Interviewer: Our target is an RNA-binding protein from the Terrabacteria group, possibly a single domain of it, and our binder is a nanobody.

Target sequence: MNENTIYEMSLNNSPFNLIKLGSKTVELRLNDDKRKALKEGDYIKFTNLETQEQILVEVIKLNVFPDFKTLYTKYDPIAMGYTETDIVDYRDMEAYFSSDKQKQYGVLAIEIHLEREIKYGK

Starting nanobody: QVQLQESGGGLVQPGGSLRLSCIASGRTLSNFNVGWFRQVPGKERTFVSGIRMSDGSTYYVNSVKGRFTISRDRAKNTVYLQMNSLKPEDTAVYYCAARRPPAGDFYWGQGTQVTVSS

The two are predicted to dock like this:
């Protein structure tokens, strides 16, 4: 049995490229049942929804919070995928995860490190 | 997918007013942040004003505070920029942009020219 688990997840083009550039180091999700299976040292294979390009990241740290209001106090907006031209507000995450689901599951900060870009055919 | 179309630009004298409109189609902007940006030839595009469509919260750069007002009409899927007390320094192409940060991609309009000239 391999100890390394590779999870598959998808990203829009902007956050995908920010991970490649090294500025985005934190991915944000609900702490739902699927995410509760993640462990430090696991890998995530992200697929760019626009280009189908793929990258492999290592899960460095997992931090659970009751809501994004609290999570936003712990991380630099740039690390979360904001750009310098964005208006930063924790309520932005309601476009992705409803307030009810945030209360139900809690929220998860996944600190990541780019391992490699995945080449076609590999 | 979201298409944005700006209108309302033109030529005005210093001290004059213009109202820009940004109409969205393709999908409702209800969960988007929508902003106005401006660009002078040879320079980078810069932020002017923004509005969070979900609750109407507004944001302005210091150089336009008190002169510009951003607003929304959710029923018409439209964002407005009322520009008063216009100065020659406000001359630029004005762009409307929308995204759902931090994970969403930018959608941009084509731009509308604003020229403030005596």
């Amino acid at each position: 049995m391999n100890e390394n688990t590779i999870y598959e997840m998808s990203l829009n083009n902007s956050p995908f490229n920010l991970i490649k550039l090294g500025s985005k180091t934190v991915e944000l999700r609900l702490n739902d049942d699927k995410r509760k299976a993640l462990k430090e040292g696991d890998y995530i294979k992200f697929t760019n929804l626009e280009t189908q390009e793929q990258i492999l990241v290592e899960v460095i740290k997992l931090n659970v919070f009751p809501d994004f209001k609290t999570l936003y106090t712990k991380y630099d907006p740039i690390a979360m995928g904001y750009t310098e031209t964005d208006i930063v507000d924790y309520r932005d995450m309601e476009a992705y995860f409803s307030s009810d689901k945030q209360k139900q599951y809690g929220v998860l900060a996944i600190e990541i490190h780019l391992e490699r870009e995945i080449k076609y055919g590999k | 997918q979201v298409q944005l179309q700006e209108s309302g630009g033109g030529l005005v004298q210093p001290g004059g007013s213009l109202r820009l409109s940004c109409i969205a189609s393709g999908r409702t902007l209800s969960n988007f942040n929508v902003g106005w940006f401006r660009q002078v030839p040879g320079k980078e595009r810069t932020f002017v004003s923004g509005i969070r469509m979900s609750d109407g919260s507004t944001y302005y750069v210091n150089s336009v505070k008190g002169r510009f007002t951003i607003s929304r009409d959710r029923a018409k899927n439209t964002v407005y920029l009322q520009m008063n007390s216009l100065k020659p320094e406000d001359t630029a192409v004005y762009y409307c942009a929308a995204r759902r940060p931090p994970a969403g991609d930018f959608y941009w309009g084509q731009g509308t020219q604003v020229t403030v000239s005596s």

What does the site look like?

Designer: It centres on an acidic stretch of the target, including D86, D89 and D92, alongside Y82, M93 and Y96, which offer surface for packing. Target residues N12 to P15 also contribute. Numbering runs sequentially along each chain, without an antibody scheme. All the structures and binding effects we discuss are computed, not measured.

Interviewer: The starting nanobody is our first baseline. Would P101N/D105W disrupt binding?

Designer: Yes, predicted binding weakens. In the binder's CDR3 loop, P101 rests against target Y82 and D92, while D105 hydrogen-bonds to the backbone of target S14. The mutant has no reliable pose, so I can only suspect lost proline rigidity or the bulk of tryptophan.

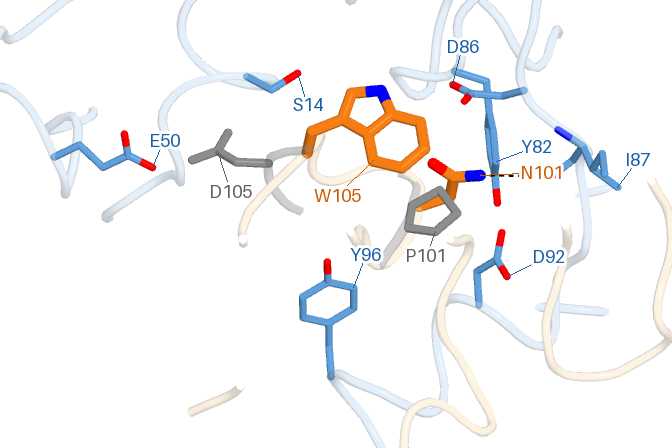
P101N/D105W, with old side chains gray, new ones orange, and target residues including S14, Y82 and D92 blue. In every panel, a dashed line is a polar contact in that particular model; some don't hold up in repeat predictions, and the text doesn't count them.

Interviewer: Would replacing the baseline with R52A/P101R improve our hit?

Designer: No, it is a large predicted setback. The binder's R52, in CDR2, forms a salt bridge with target D89, which alanine cannot make, and the other swap replaces a compact proline with a long, charged side chain. No dependable pose emerges to separate their effects.

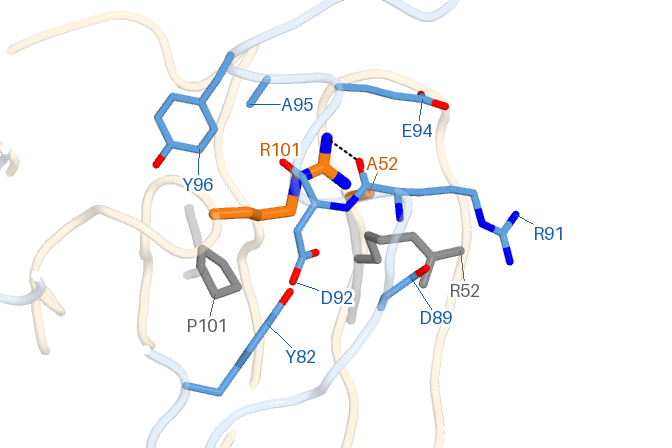
R52A/P101R with target Y82, D89, R91 and D92.

Interviewer: Does N31Y/R100Q raise, lower or preserve binding?

Designer: It raises predicted binding, and becomes the baseline. In CDR1, N31 touched target A95, whereas Y31 also reaches E94. The binder's Q100 keeps arginine's contacts with target A95 and Y96, and binder A103 gains a backbone hydrogen bond to Y96. Tyrosine's broader surface may help, though either swap could be responsible.

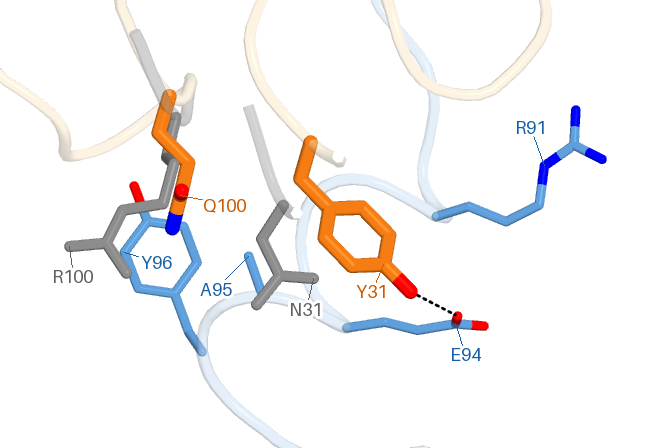
N31Y/R100Q with target E94, A95 and Y96.

Interviewer: Is R99L/D105G a gain-of-affinity change?

Designer: No, predicted affinity falls sharply, and the mutant cannot be placed with confidence. Leucine cannot reproduce the salt bridge from CDR3's R99 to target D86. Glycine removes the side chain beside target N13 and S14, and may also loosen the loop.

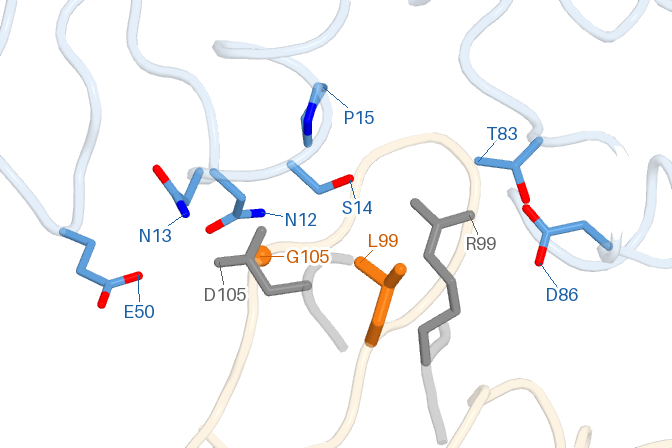
R99L/D105G with target N13, S14 and D86.

Interviewer: How does I51L/D105E affect the thermodynamic favourability of binding?

Designer: It goes up in the prediction, so both swaps join the baseline. Binder position 51, in CDR2, only grazes target I87 before and after. The longer E105 still hydrogen-bonds to target S14 and stays near the like-charged E50. Elsewhere, binder N33 gains a hydrogen bond to target D86, and binder R99 to the backbone of target G81, while binder Q100 loses its bond to target Y96. The benefit may lie in this resettling.

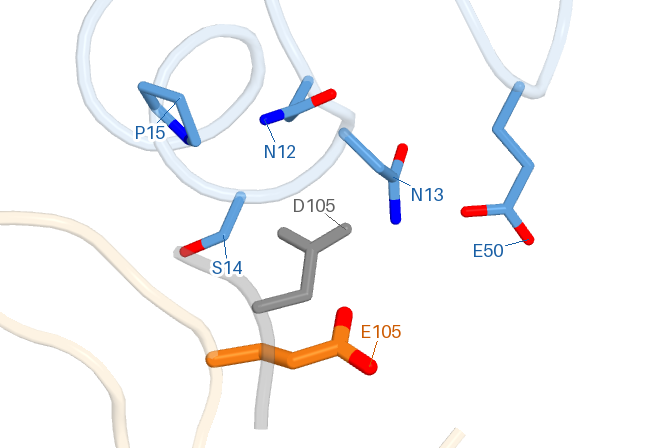
D105E with target N13, S14 and E50.

Interviewer: Would P101K/P102M disrupt binding?

Designer: Yes, severely, according to the prediction, and no trustworthy pose remains. The binder's P101 lies against target Y82 and D92, and its P102 nestles among target M80, Y82, M93 and Y96. Adjacent prolines restrict the backbone, so they plausibly hold CDR3 in a shape that fits here.

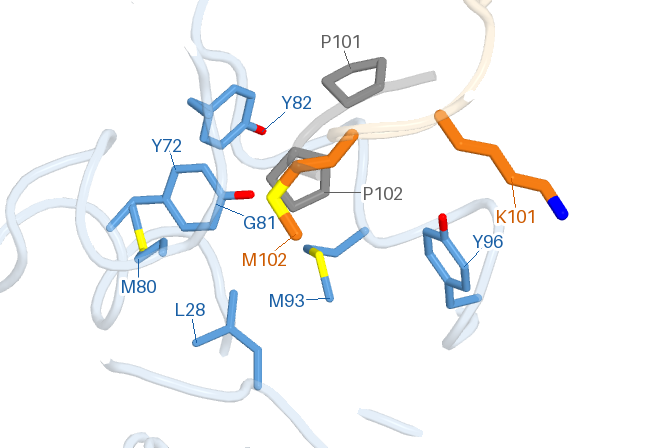
P101K/P102M with target M80, Y82, M93 and Y96.

Interviewer: Would moving to R99K/F106N improve on the baseline?

Designer: No, it is a predicted setback. Lysine keeps the salt bridge to target D86 but lacks arginine's hydrogen bond to the G81 backbone. In CDR3, F106 leaned on target T83, whereas asparagine merely brushes D86. Keeping the charge is evidently not enough when arginine's shape and the aromatic ring both go.

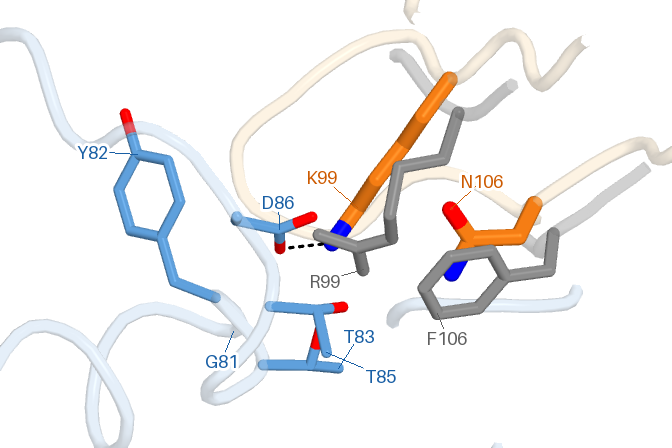
R99K/F106N with target G81, T83 and D86.

Interviewer: Tell me whether L51E/F106H raises, lowers or preserves binding.

Designer: It lowers predicted binding greatly. The binder's E51 loses even leucine's faint touch on target I87, and H106 only skims target T83 and D86. Position 51 usually faces into a nanobody's core, so a charge there may unsettle the fold, although the contacts cannot establish that.

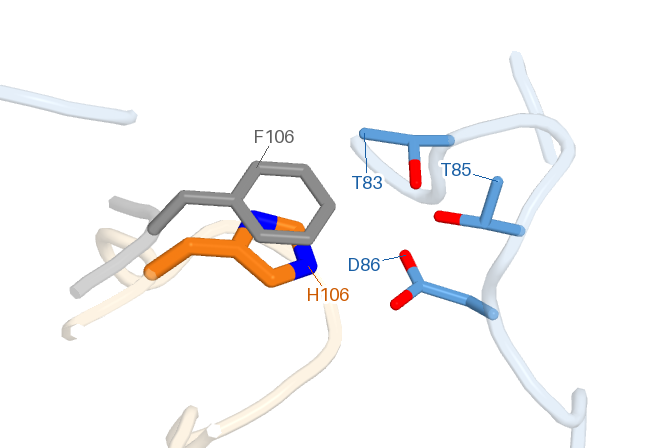
F106H with target T83, T85 and D86.

Interviewer: Does R52Y/E105P bring a gain in affinity?

Designer: No, computed affinity drops steeply, leaving the pose uncertain. In this baseline, binder R52 forms salt bridges with target D89 and D92, which neutral tyrosine cannot replace. Proline constrains the backbone and lacks an amide hydrogen, so it may also spoil the bonding to target S14.

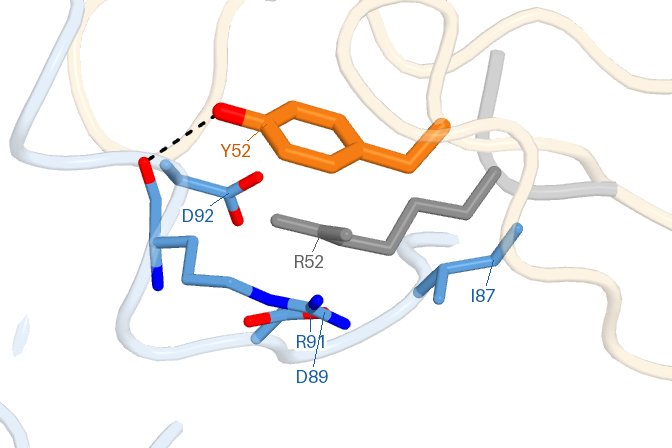
R52Y with target I87, D89, R91 and D92.

Interviewer: What happens to the favourability of binding with R99E/Q100M?

Designer: It is predicted to go far down, with no convincing pose. Glutamate puts a negative charge where binder R99 paired with target D86, probably turning attraction into repulsion. The binder's Q100 rested on target Y96, and methionine's share of the loss is unknown.

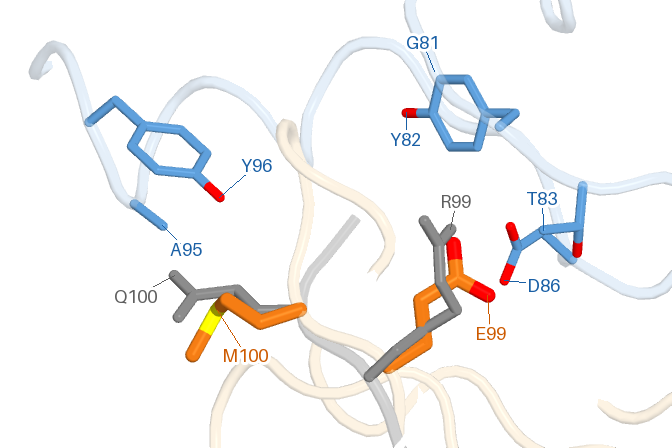
R99E/Q100M laid onto the baseline's pose, with target G81, D86 and Y96.

Interviewer: Would P102R/F106H disrupt binding?

Designer: Yes, modelled binding is much weaker, and the pose shifts. Arginine still meets target Y82 and M93, but gives up proline's contact with Y96 and brings its charge near target K24. Histidine trades packing on target T83 for a hydrogen bond to T85. A long cation seems poorly suited to proline's largely nonpolar niche, though it is not the only change.

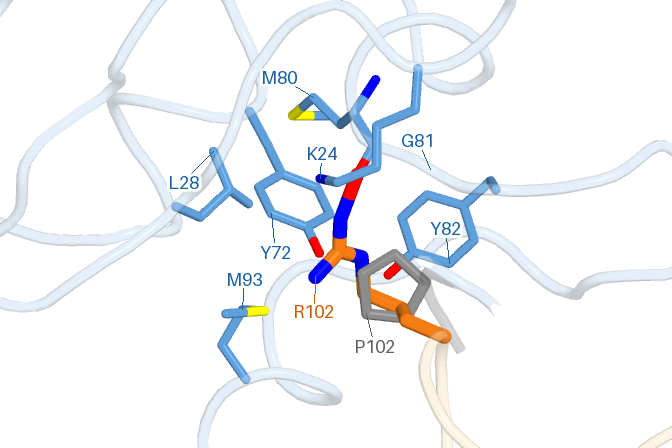
P102R with target K24, M80, Y82 and M93.

Interviewer: Would exchanging the baseline for Y59K/F106Y improve our hit?

Designer: Yes, it is a predicted improvement, and both swaps are carried forward. In CDR2, K59 keeps tyrosine's contact with target I87 and adds hydrogen bonds to the backbone of E84 and D86. Where F106 simply lay against target T83, Y106 hydrogen-bonds to T83 and T85. Lysine's amine and tyrosine's hydroxyl both appear to suit this polar loop, so neither gets sole credit.

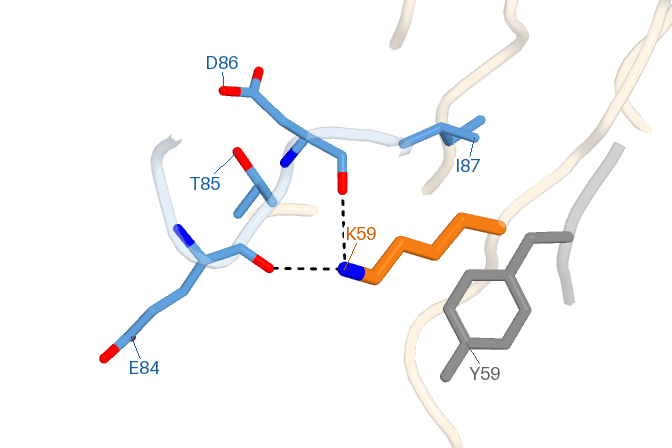
Y59K with target E84, T85, D86 and I87.

Interviewer: Is binding raised, lowered or preserved by Y31K/R52H?

Designer: It is roughly preserved in the prediction, so the baseline stays. Lysine replaces tyrosine's packing with a salt bridge to target E94. Histidine gives up arginine's salt bridges, but still touches target I87 and hydrogen-bonds to D92. A gain may offset a loss, or both swaps may be nearly neutral.

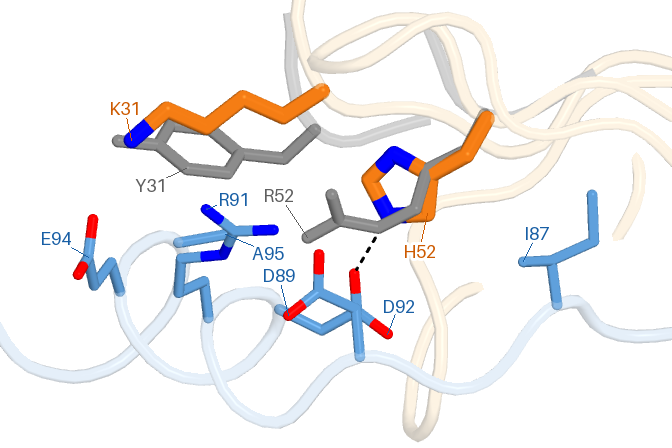
Y31K/R52H with target I87, D89, D92 and E94.

Interviewer: Is Y31E/R52T a gain-of-affinity pair?

Designer: No, it greatly reduces expected affinity. Glutamate keeps contact with target A95 but not E94, and threonine retains only target I87. The salt bridges to target D89 and D92 disappear with nothing new in return, and a more negative binder probably suits this acidic surface badly.

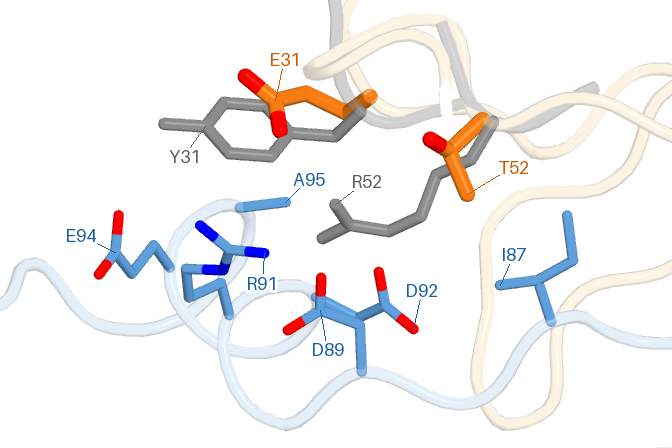
Y31E/R52T with target I87, D92, E94 and A95.

Interviewer: How is the favourability of binding affected by R52F/P102I?

Designer: It goes down a long way, as computed. Phenylalanine lies against target I87, D89 and D92, but cannot pair with the acids as arginine did. Isoleucine occupies proline's niche, reaching target M80 while losing Y96, and binder Q100 also loses its packing on Y96. Nonpolar contact apparently cannot make up for these losses.

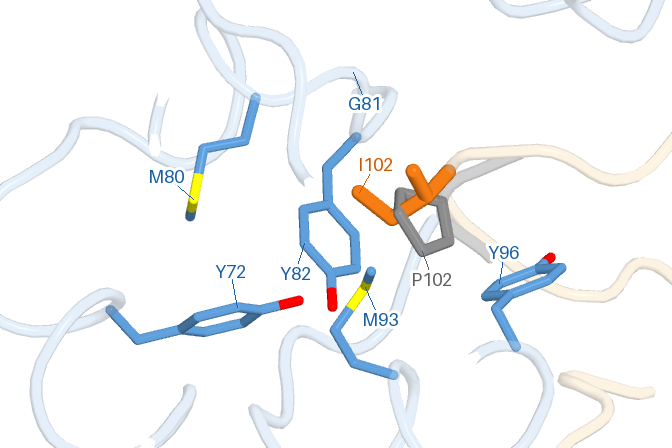
P102I with target M80, Y82, M93 and Y96.

Interviewer: Would R52N/R99L disrupt binding?

Designer: Yes, the predicted disruption is large, and the mutant has no credible pose. These binder arginines supply the salt bridges to target D86, D89 and D92. Neutral replacements would leave those acids without their positive partners, which is the likely cause.

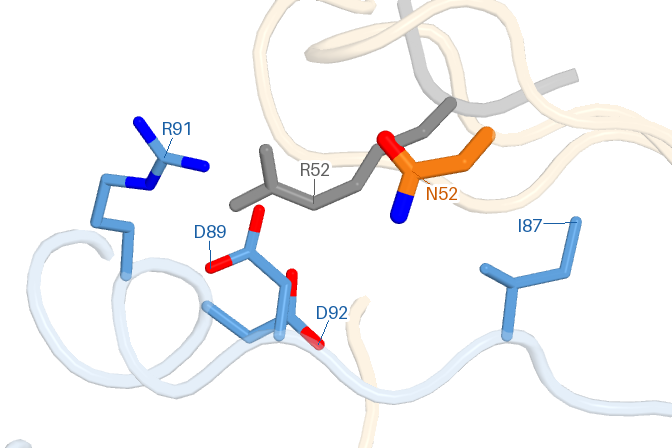
R52N with target I87, D89, R91 and D92.

Interviewer: Would R99T/P102S be an improvement over the baseline?

Designer: No, it is a major predicted setback. Threonine lacks the charge and reach with which binder R99 engages target D86 and S14. Serine is more flexible and polar than the proline against target Y82, M93 and Y96. Either could matter, but the pose is too uncertain to tell.

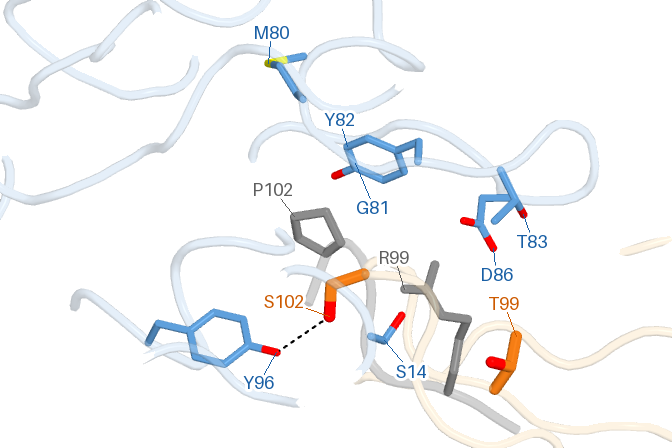
R99T/P102S with target S14, Y82, D86 and Y96.

Interviewer: Which design is best overall?

Designer: The one carrying N31Y/I51L/Y59K/R100Q/D105E/F106Y. It is predicted to bind far better than the starting nanobody, and its interface is modelled with confidence.

Final nanobody: QVQLQESGGGLVQPGGSLRLSCIASGRTLSYFNVGWFRQVPGKERTFVSGLRMSDGSTKYVNSVKGRFTISRDRAKNTVYLQMNSLKPEDTAVYYCAARQPPAGEYYWGQGTQVTVSS

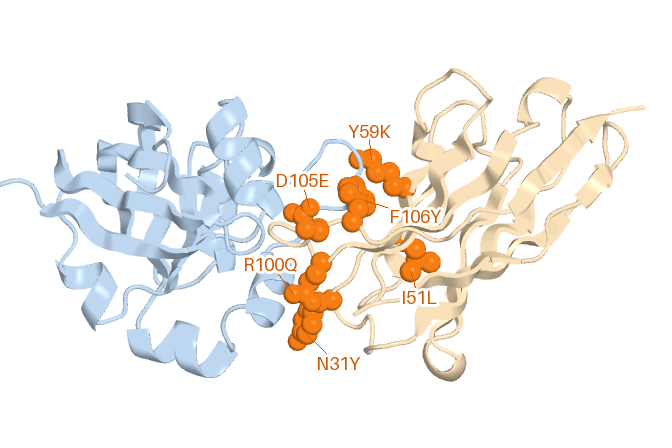
The whole final complex, with the target pale blue, the binder pale orange, and side chains that differ from the start as orange spheres.

Interviewer: So what does this target want from a binder?

Designer: The predictions favour positive side chains facing its acids: binder R99 against target D86, and binder R52 against target D89 and D92. Histidine at 52 is tolerated in the company of Y31K. They also favour compact, rigid prolines at binder 101 and 102, set against the target's Y82, M93 and Y96 patch, with the neighbouring CDR3 backbone hydrogen-bonding to Y96.

Around that core, the favoured binder has lysine at 59 and tyrosine at 106 to hydrogen-bond with the target's T83 to D86 loop, tyrosine at 31 to cover target E94 and A95, and glutamate at 105 beside target N13 and S14.

Because the swaps come in pairs, each single preference is an inference. With that caution, the predictions argue against removing the binder's salt bridges without compensation, adding acids at 31, 51 or 99, replacing either proline, shrinking the side chain at 106, or putting tryptophan, glycine or proline at 105.